Fitting an antibody Fv to an archaeal ArsR family regulator

The site on this ArsR family transcriptional regulator from Euryarchaeota posed a problem of mixed chemistry. Aromatic rings, which favor close packing, lay among acidic and basic side chains that need water or a polar partner. Every effect on binding described here, like every structure, was computed and not measured.

Target sequence, possibly a single domain: MKKETIDLFFSTKTLQIFLKMDEEDYVANIRHKVGCMYSYTTAKMRAFEKLGLVTSERKGRVVWYKLTDRGRVLREKLKDLVEG

Starting Fv: VH: QVQLQQPGAELVKPGASVKMSCKASGYTFTSYWMTWVKQRPGQGLEWIGDINPSNDETNYNEKFKSKATLTVDTSSSTAYMQLRSLTSEDSAVYYCARGSFSNSDYEEPTSYWGQGTSVTVSS VL: DIVLTQSPVSLAVSLGQRATISCRASESLSPAKSQLIYWYQQKPGQAPKLLIYRASSLASGIPARFSGSGSRTDFTLTIHPVEADDVATYYCQQNFGVPLTFGGGTKLEIK

Predicted starting complex, target first:
Amino acid sequence: MKKETIDLFFSTKTLQIFLKMDEEDYVANIRHKVGCMYSYTTAKMRAFEKLGLVTSERKGRVVWYKLTDRGRVLREKLKDLVEG
Amino acid sequence: QVQLQQPGAELVKPGASVKMSCKASGYTFTSYWMTWVKQRPGQGLEWIGDINPSNDETNYNEKFKSKATLTVDTSSSTAYMQLRSLTSEDSAVYYCARGSFSNSDYEEPTSYWGQGTSVTVSS
Amino acid sequence: DIVLTQSPVSLAVSLGQRATISCRASESLSPAKSQLIYWYQQKPGQAPKLLIYRASSLASGIPARFSGSGSRTDFTLTIHPVEADDVATYYCQQNFGVPLTFGGGTKLEIK
């Protein structure tokens, strides 16, 4: 696992954002589920995209984020670590 | 107080154009999309399109792309819709409504509607 | 385009009883898309009024006798108990696709 990826997920809120997003989702829904600020959530979703964990596509007014295969694999590993 | 003011009625001739206004007050105009909706008498609601006042980005229902043009004037906090080549099918009430946040740190359920402009196309 | 099919087209309900209005999407909606289902009330000569957002959340100032539920393809607006002020047409709307689409409407009358 790359250092950038490890550094990103040492934040509890960052981890919650990644674990609580649906397979495809948008920032307003994710921040609602996690209880954090819209701009913070946007910043984390962009960081996940830069790491290749999600992709994004604007459809009308909504920017949709979708897990990549690499993102799904990492999410399952992180779930295993968190749940024990 | 959020308000969207629309003229009450427009009487126009077939083949002409009409440009109607939606003057916004009580909020930051550029922070929300503006949505336009058509309702013919006794019928349901049809989405025409929306516009982001901060950058003029638009989304149109394909059905209305050749009929409607959406614009904004941010200096007056006013959204406009122009309908062209009017026919009797265009006789309807046209609503503007404040849409989703365009760029905001707050999630807010919004549905502020104008009272509608009744367009009558008569020969 | 996402087609929203409402049923029934109209219904008559006695005061104090339950009214149930269905809205069926033309495809199965992911959990996130299901949160972009809205319900509106419209009385004659008036603009639509938001009742329910995020499929099940009550809009500000709307009485608790209105509720929304559903996911995937099937969404429901429930009014219980029905009051005289509820005579109106009700629309569901999806707010995730382009074009945005409304259901065809359901007219509620008092029996």

Residues were numbered sequentially along each chain, with no antibody scheme. In the starting model, heavy-chain Trp33 and Asp50 and light-chain Asn95 surrounded target Arg61, a loop residue. Light-chain CDR-L1 lay against target Tyr26 and Trp64, and light-chain Arg54 reached a target helix at Asn29 and His32. Each candidate was compared with its parent, the best design up to that point.

For heavy-chain T35I/D105G, the model expected binding to rise. In CDR-H1, Ile35 packed against target Arg61, which threonine had only grazed. In CDR-H3, Asp105 had barely reached target Tyr38, whereas Gly105 made a backbone hydrogen bond to it. Heavy-chain Ser104 added another, and heavy-chain Tyr106 packed against the same residue. Glycine may have let the loop settle closer, though the edits were not separated here. This candidate became the parent.

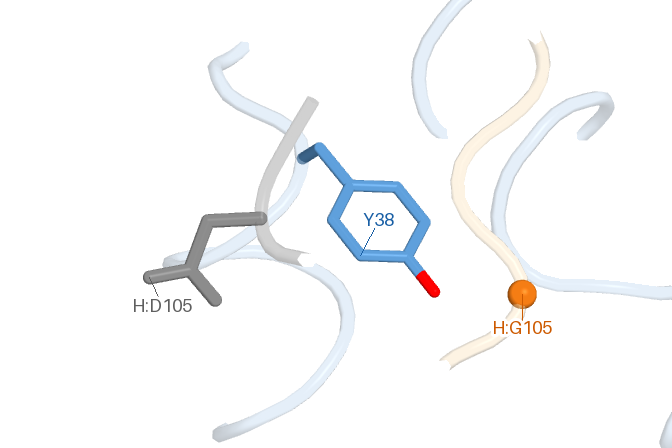
Heavy-chain D105G near target Tyr38, with the old binder laid onto the new pose, the old side chain gray, the new one orange and target residues blue. These views use one predicted model apiece and draw its polar contacts as dashes; the text counts only contacts that most of the models share.

With the parent as the baseline, heavy-chain G105D with light-chain F96Y sharply lowered predicted affinity. Gly105 had bonded to target Tyr38, and Phe96 in CDR-L3 had brushed target Trp64. The candidate could not be placed with confidence, so neither edit could be singled out.

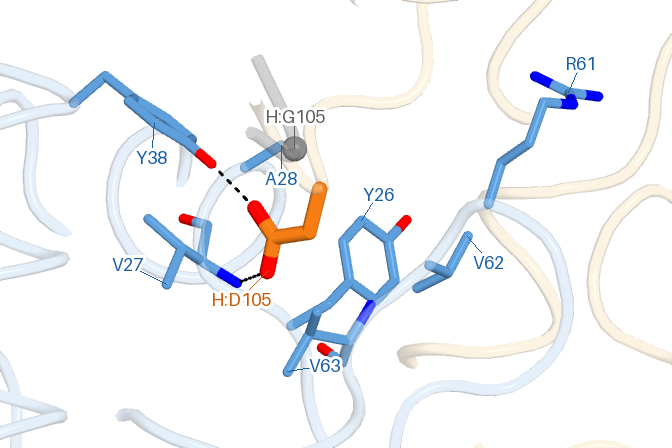
Heavy-chain G105D among target residues including Tyr26, Tyr38 and Arg61.

Given heavy-chain G99P, the model expected greatly diminished binding. Gly99, at the base of CDR-H3, had only skimmed target Arg61, and no reliable pose emerged with proline. Proline restricts backbone angles, so it may have distorted the loop.

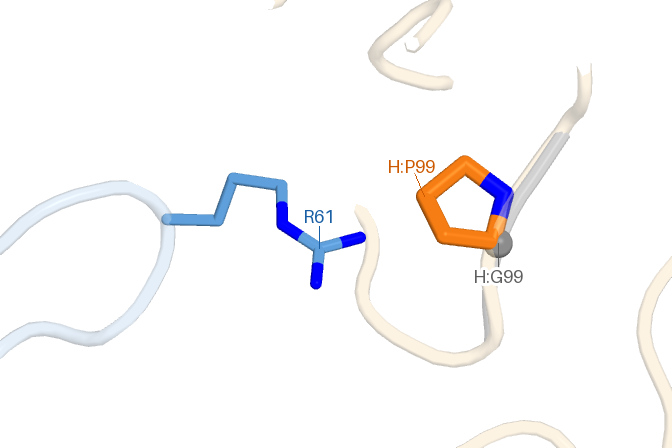
Heavy-chain G99P near target Arg61, with the variant laid onto the earlier design's pose.

Binding under light-chain A32V was predicted to be severely impaired. In the parent, Ala32 nestled against target Asp25, Tyr26 and Trp64 and made a backbone hydrogen bond to target Asp22. With valine the complex had no dependable geometry. The space was probably too snug for a branched side chain.

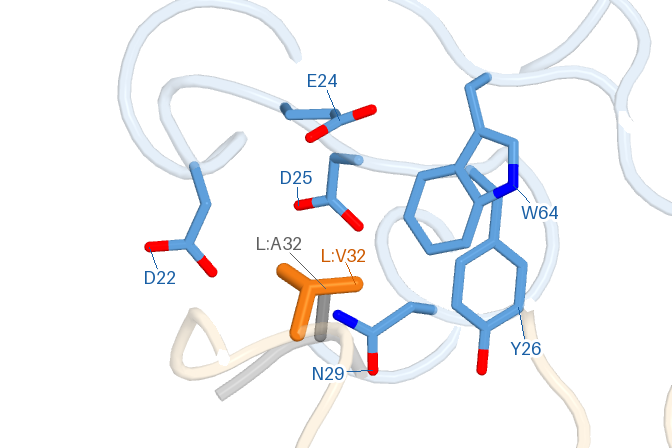
Light-chain A32V beside target Asp22, Asp25, Tyr26 and Trp64.

Light-chain R54S was modelled as a worse binder. Arg54, in CDR-L2, had hydrogen-bonded to target Asn29 and lain against His32, while the short serine held neither. Heavy-chain Ser104 and Gly105 lost their bonds to target Tyr38, and heavy-chain Asn59 left target Gly60. New contacts, from heavy-chain Phe101 and Glu107 and light-chain Leu100 to target Tyr26, Tyr38 and Arg61 respectively, evidently did not compensate.

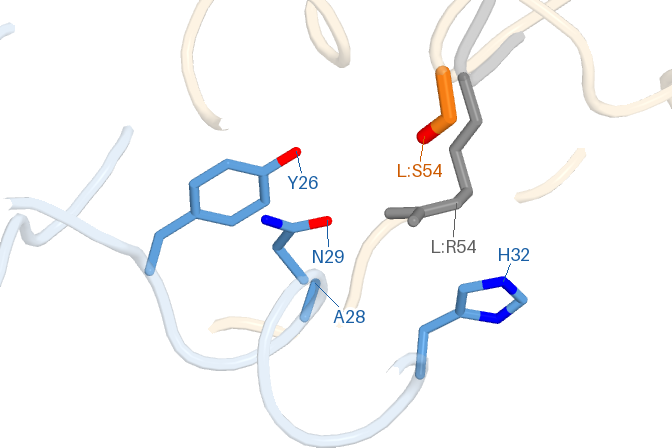
Light-chain R54S facing target Asn29 and His32.

For light-chain R54T, the model expected binding to fall steeply. Threonine also gave up target Asn29 and His32, with the same gains and losses elsewhere. Both small hydroxyl residues apparently lacked arginine's reach, but the contacts did not explain why threonine fared worse.

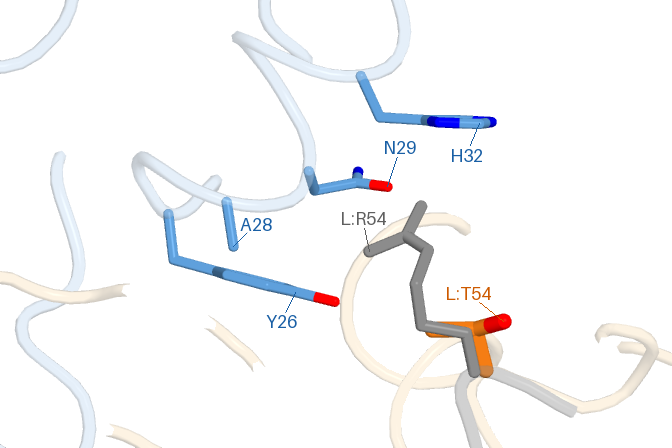
Light-chain R54T facing target Asn29 and His32.

Against the parent, heavy-chain G105A with light-chain V98A cut predicted affinity heavily. Gly105 had bonded to target Tyr38, while Val98 in CDR-L3 had lightly touched target Lys59 and Gly60. The new pose was too uncertain to read. Even a methyl group at 105 might have crowded the loop, but the second edit left that unproven.

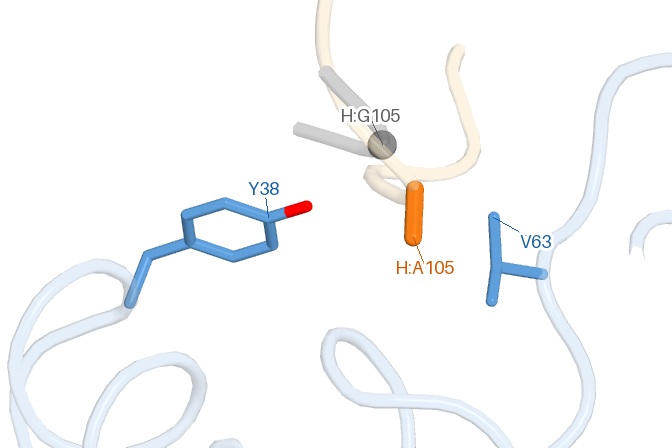
Heavy-chain G105A near target Tyr38 and Val63.

Given heavy-chain S100T, the model expected improved binding. Neither serine nor threonine at this CDR-H3 position kept a steady hold on the target, so contacts did not account for the gain. The branched threonine may have steadied the loop from within. The edit was carried forward into the new parent.

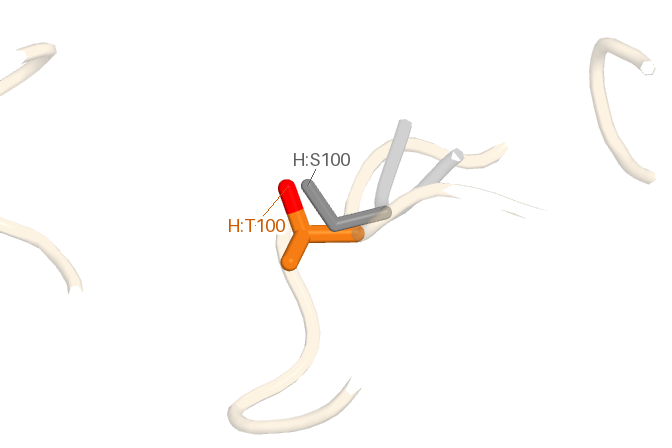
Heavy-chain S100T, with no target residue close enough to draw.

Binding under heavy-chain Y106F with light-chain R54S was computed to be much weaker. Phe106 still packed against target Tyr38 but lacked the backbone hydrogen bond seen with tyrosine. Ser54 again let go of target Asn29 and His32, and heavy-chain Asn59 slipped from target Gly60. Both edits thus coincided with lost polar contacts.

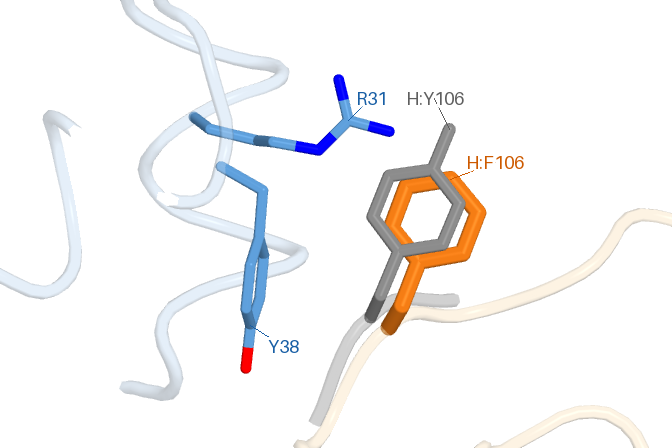
Heavy-chain Y106F near target Arg31 and Tyr38.

Heavy-chain S104G/G105N came out of the prediction as a far worse binder. Both positions lost their backbone hydrogen bonds to target Tyr38. Instead, Gly104 paired with the backbone of target Val63, and Asn105 packed against target Val27 and Tyr38. Heavy-chain Glu57 gained a salt bridge to target Arg58, and light-chain Ala32 a bond to target Asp22. The loop seemed to have shifted into a less favorable arrangement despite these additions.

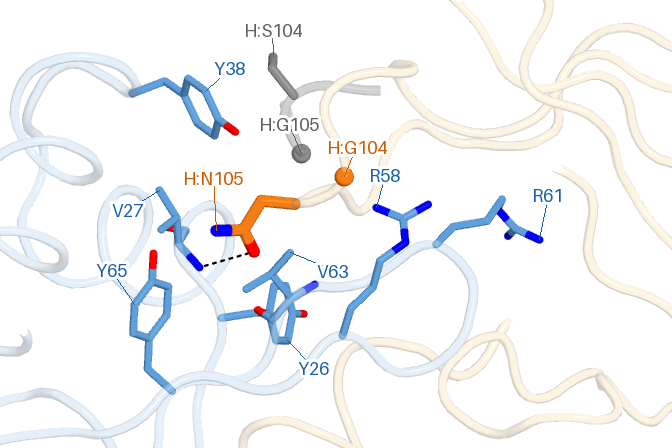
Heavy-chain S104G/G105N among target residues including Val27, Tyr38 and Val63.

For heavy-chain G99P, now alongside Thr100, the model expected binding to fall a long way. Gly99 had no steady target contact in this parent, and proline just grazed target Arg61. Heavy-chain Ile35 and Glu57 and light-chain Ala32 even gained contacts. These did not explain the drop, which again suggested a backbone ill suited to proline.

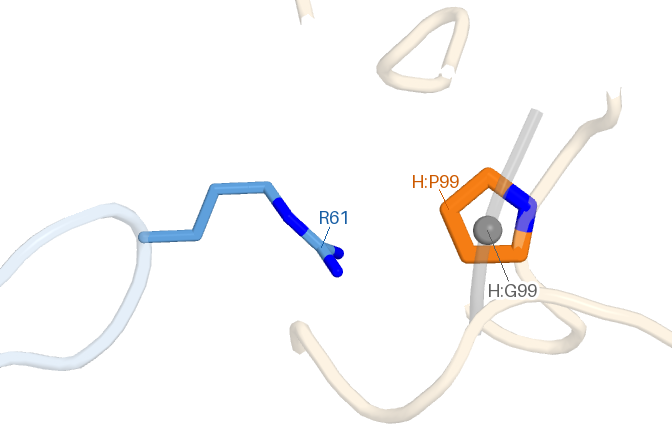
Heavy-chain G99P near target Arg61.

With the parent as the baseline, heavy-chain I35T left predicted affinity about level. Both residues barely met target Arg61 in this background. That pointed to D105G as the likelier source of the first candidate's gain. The parent kept Ile35.

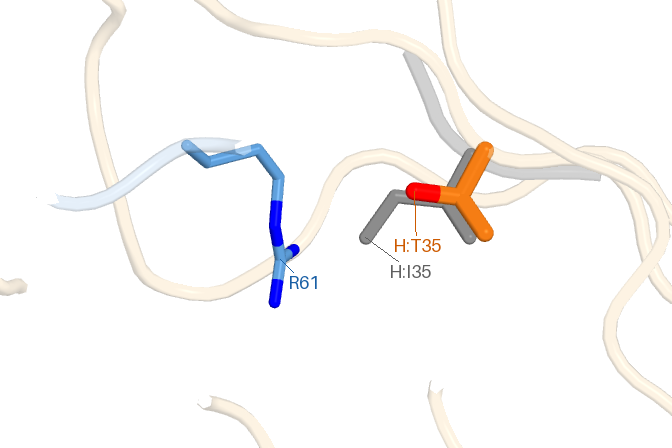
Heavy-chain I35T near target Arg61.

Given light-chain R54S alone on the Thr100 parent, the model expected diminished binding. Contacts with target Asn29 and His32 vanished, and heavy-chain Glu107 gained a backbone bond to target Tyr38 as Ser104 lost one. The decline was smaller than with Y106F included, implying that phenylalanine had carried a cost of its own.

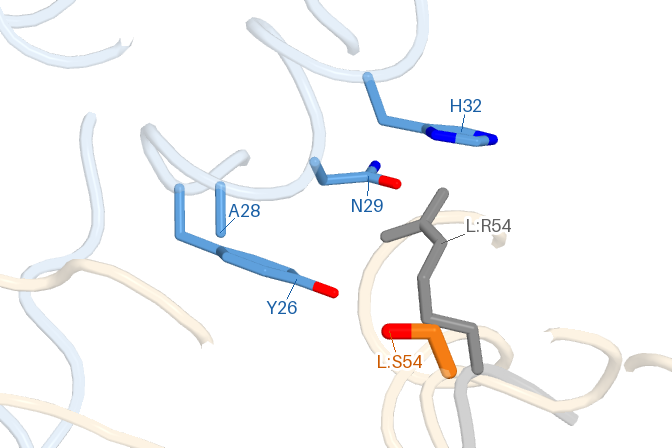
Light-chain R54S near target Tyr26, Ala28, Asn29 and His32.

Binding under heavy-chain I35T/Y106E was predicted to be improved. Position 35 remained marginal to target Arg61. Glu106 packed against target Tyr38, without the backbone hydrogen bond that tyrosine had made. Since I35T alone had been neutral, glutamate probably supplied the gain. Its charge may have suited this rather basic target better than phenylalanine's nonpolar ring, but no new salt bridge appeared to confirm that. Both edits passed into the new parent.

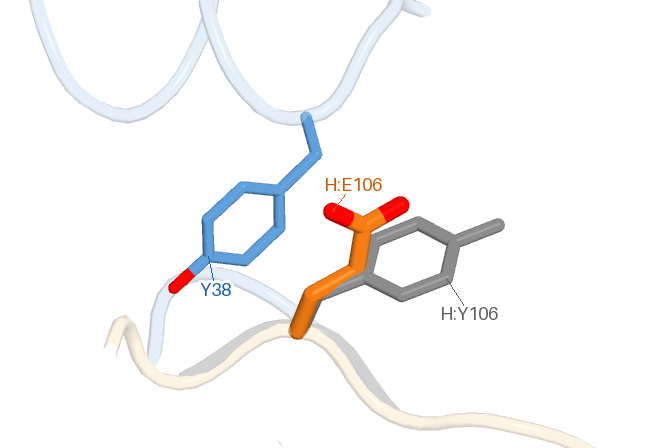
Heavy-chain Y106E beside target Tyr38.

Light-chain S34A was modelled as a roughly neutral change. Neither residue at this CDR-L1 position made steady contact with the target. Nearby, light-chain Ala32 traded its packing against target Tyr26 for a backbone bond to Asp22. The serine hydroxyl appeared dispensable, but the edit was not kept.

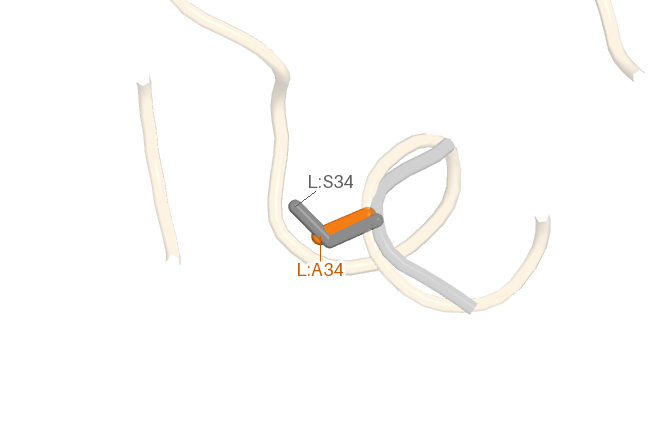
Light-chain S34A, with no target residue close enough to draw.

For heavy-chain S104N, the model expected binding to hold. Asparagine kept the backbone hydrogen bond to target Tyr38, suggesting that either small polar residue could support this part of the loop. The parent was unchanged.

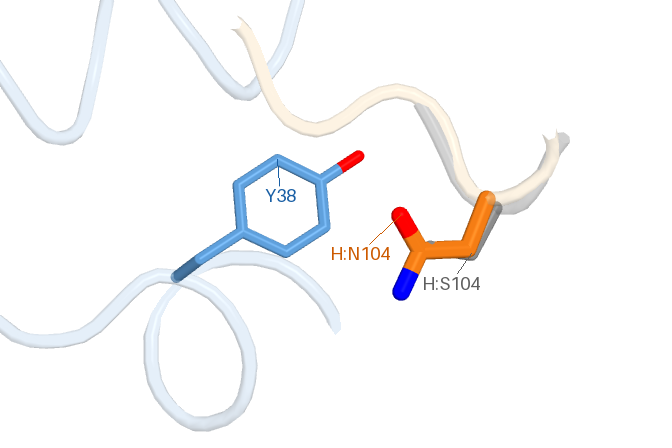
Heavy-chain S104N beside target Tyr38.

Relative to the parent, heavy-chain D56G with light-chain N95G kept predicted affinity near baseline. Position 56, in CDR-H2, had no steady target contact either way. Gly95 in CDR-L3 gave up asparagine's hydrogen bond to target Arg61 and only brushed Val62. That bond seemed expendable, unless D56G had offset its loss. Neither edit was kept.

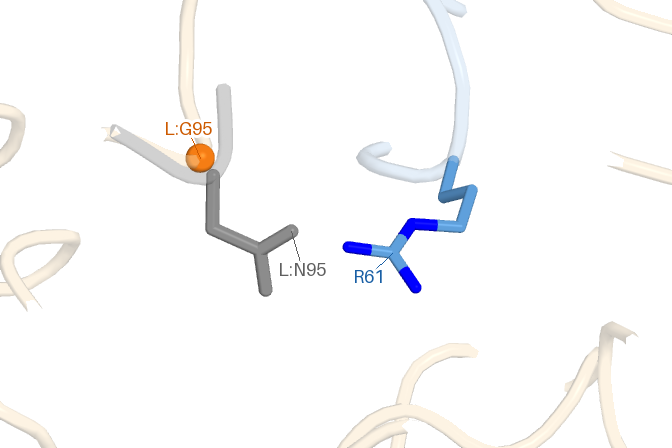
Light-chain N95G near target Arg61.

The best design overall was the I35T/Y106E candidate, which differed from the start by heavy-chain S100T/D105G/Y106E, position 35 having returned to threonine. It was predicted to bind far better than the starting Fv, with a confidently modelled interface.

Final Fv: VH: QVQLQQPGAELVKPGASVKMSCKASGYTFTSYWMTWVKQRPGQGLEWIGDINPSNDETNYNEKFKSKATLTVDTSSSTAYMQLRSLTSEDSAVYYCARGTFSNSGEEEPTSYWGQGTSVTVSS VL: DIVLTQSPVSLAVSLGQRATISCRASESLSPAKSQLIYWYQQKPGQAPKLLIYRASSLASGIPARFSGSGSRTDFTLTIHPVEADDVATYYCQQNFGVPLTFGGGTKLEIK

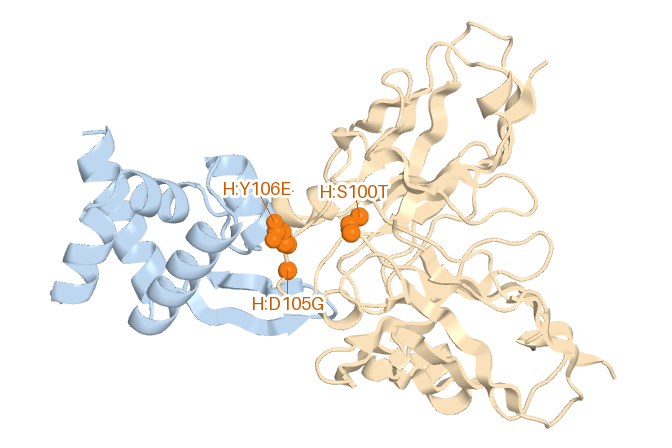
The whole final complex, with the target pale blue, the binder pale orange and side chains that differ from the start shown as orange spheres.

On the heavy chain, the predictions favored a CDR-H3 lying close to target Tyr38, with serine or asparagine at 104, glycine at 105 and glutamate at 106. Threonine was preferred at 100, and Phe101 packed against target Tyr26. Target Arg61 was held by the ring of heavy-chain Trp33 and a salt bridge from Asp50, with Asn59 against target Gly60, though these positions were never varied.

On the light chain, the predictions favored a small alanine at 32, with Lys33 and Leu36 completing the packing around target Tyr26 and Trp64. They also favored the long, hydrogen-bonding arginine at 54 to reach target Asn29 and His32. They argued against valine at light-chain 32, short hydroxyl residues at light-chain 54, proline at heavy-chain 99 and probably phenylalanine at heavy-chain 106. Every candidate that replaced heavy-chain Gly105 also fell far behind in predicted binding, although each carried a second edit.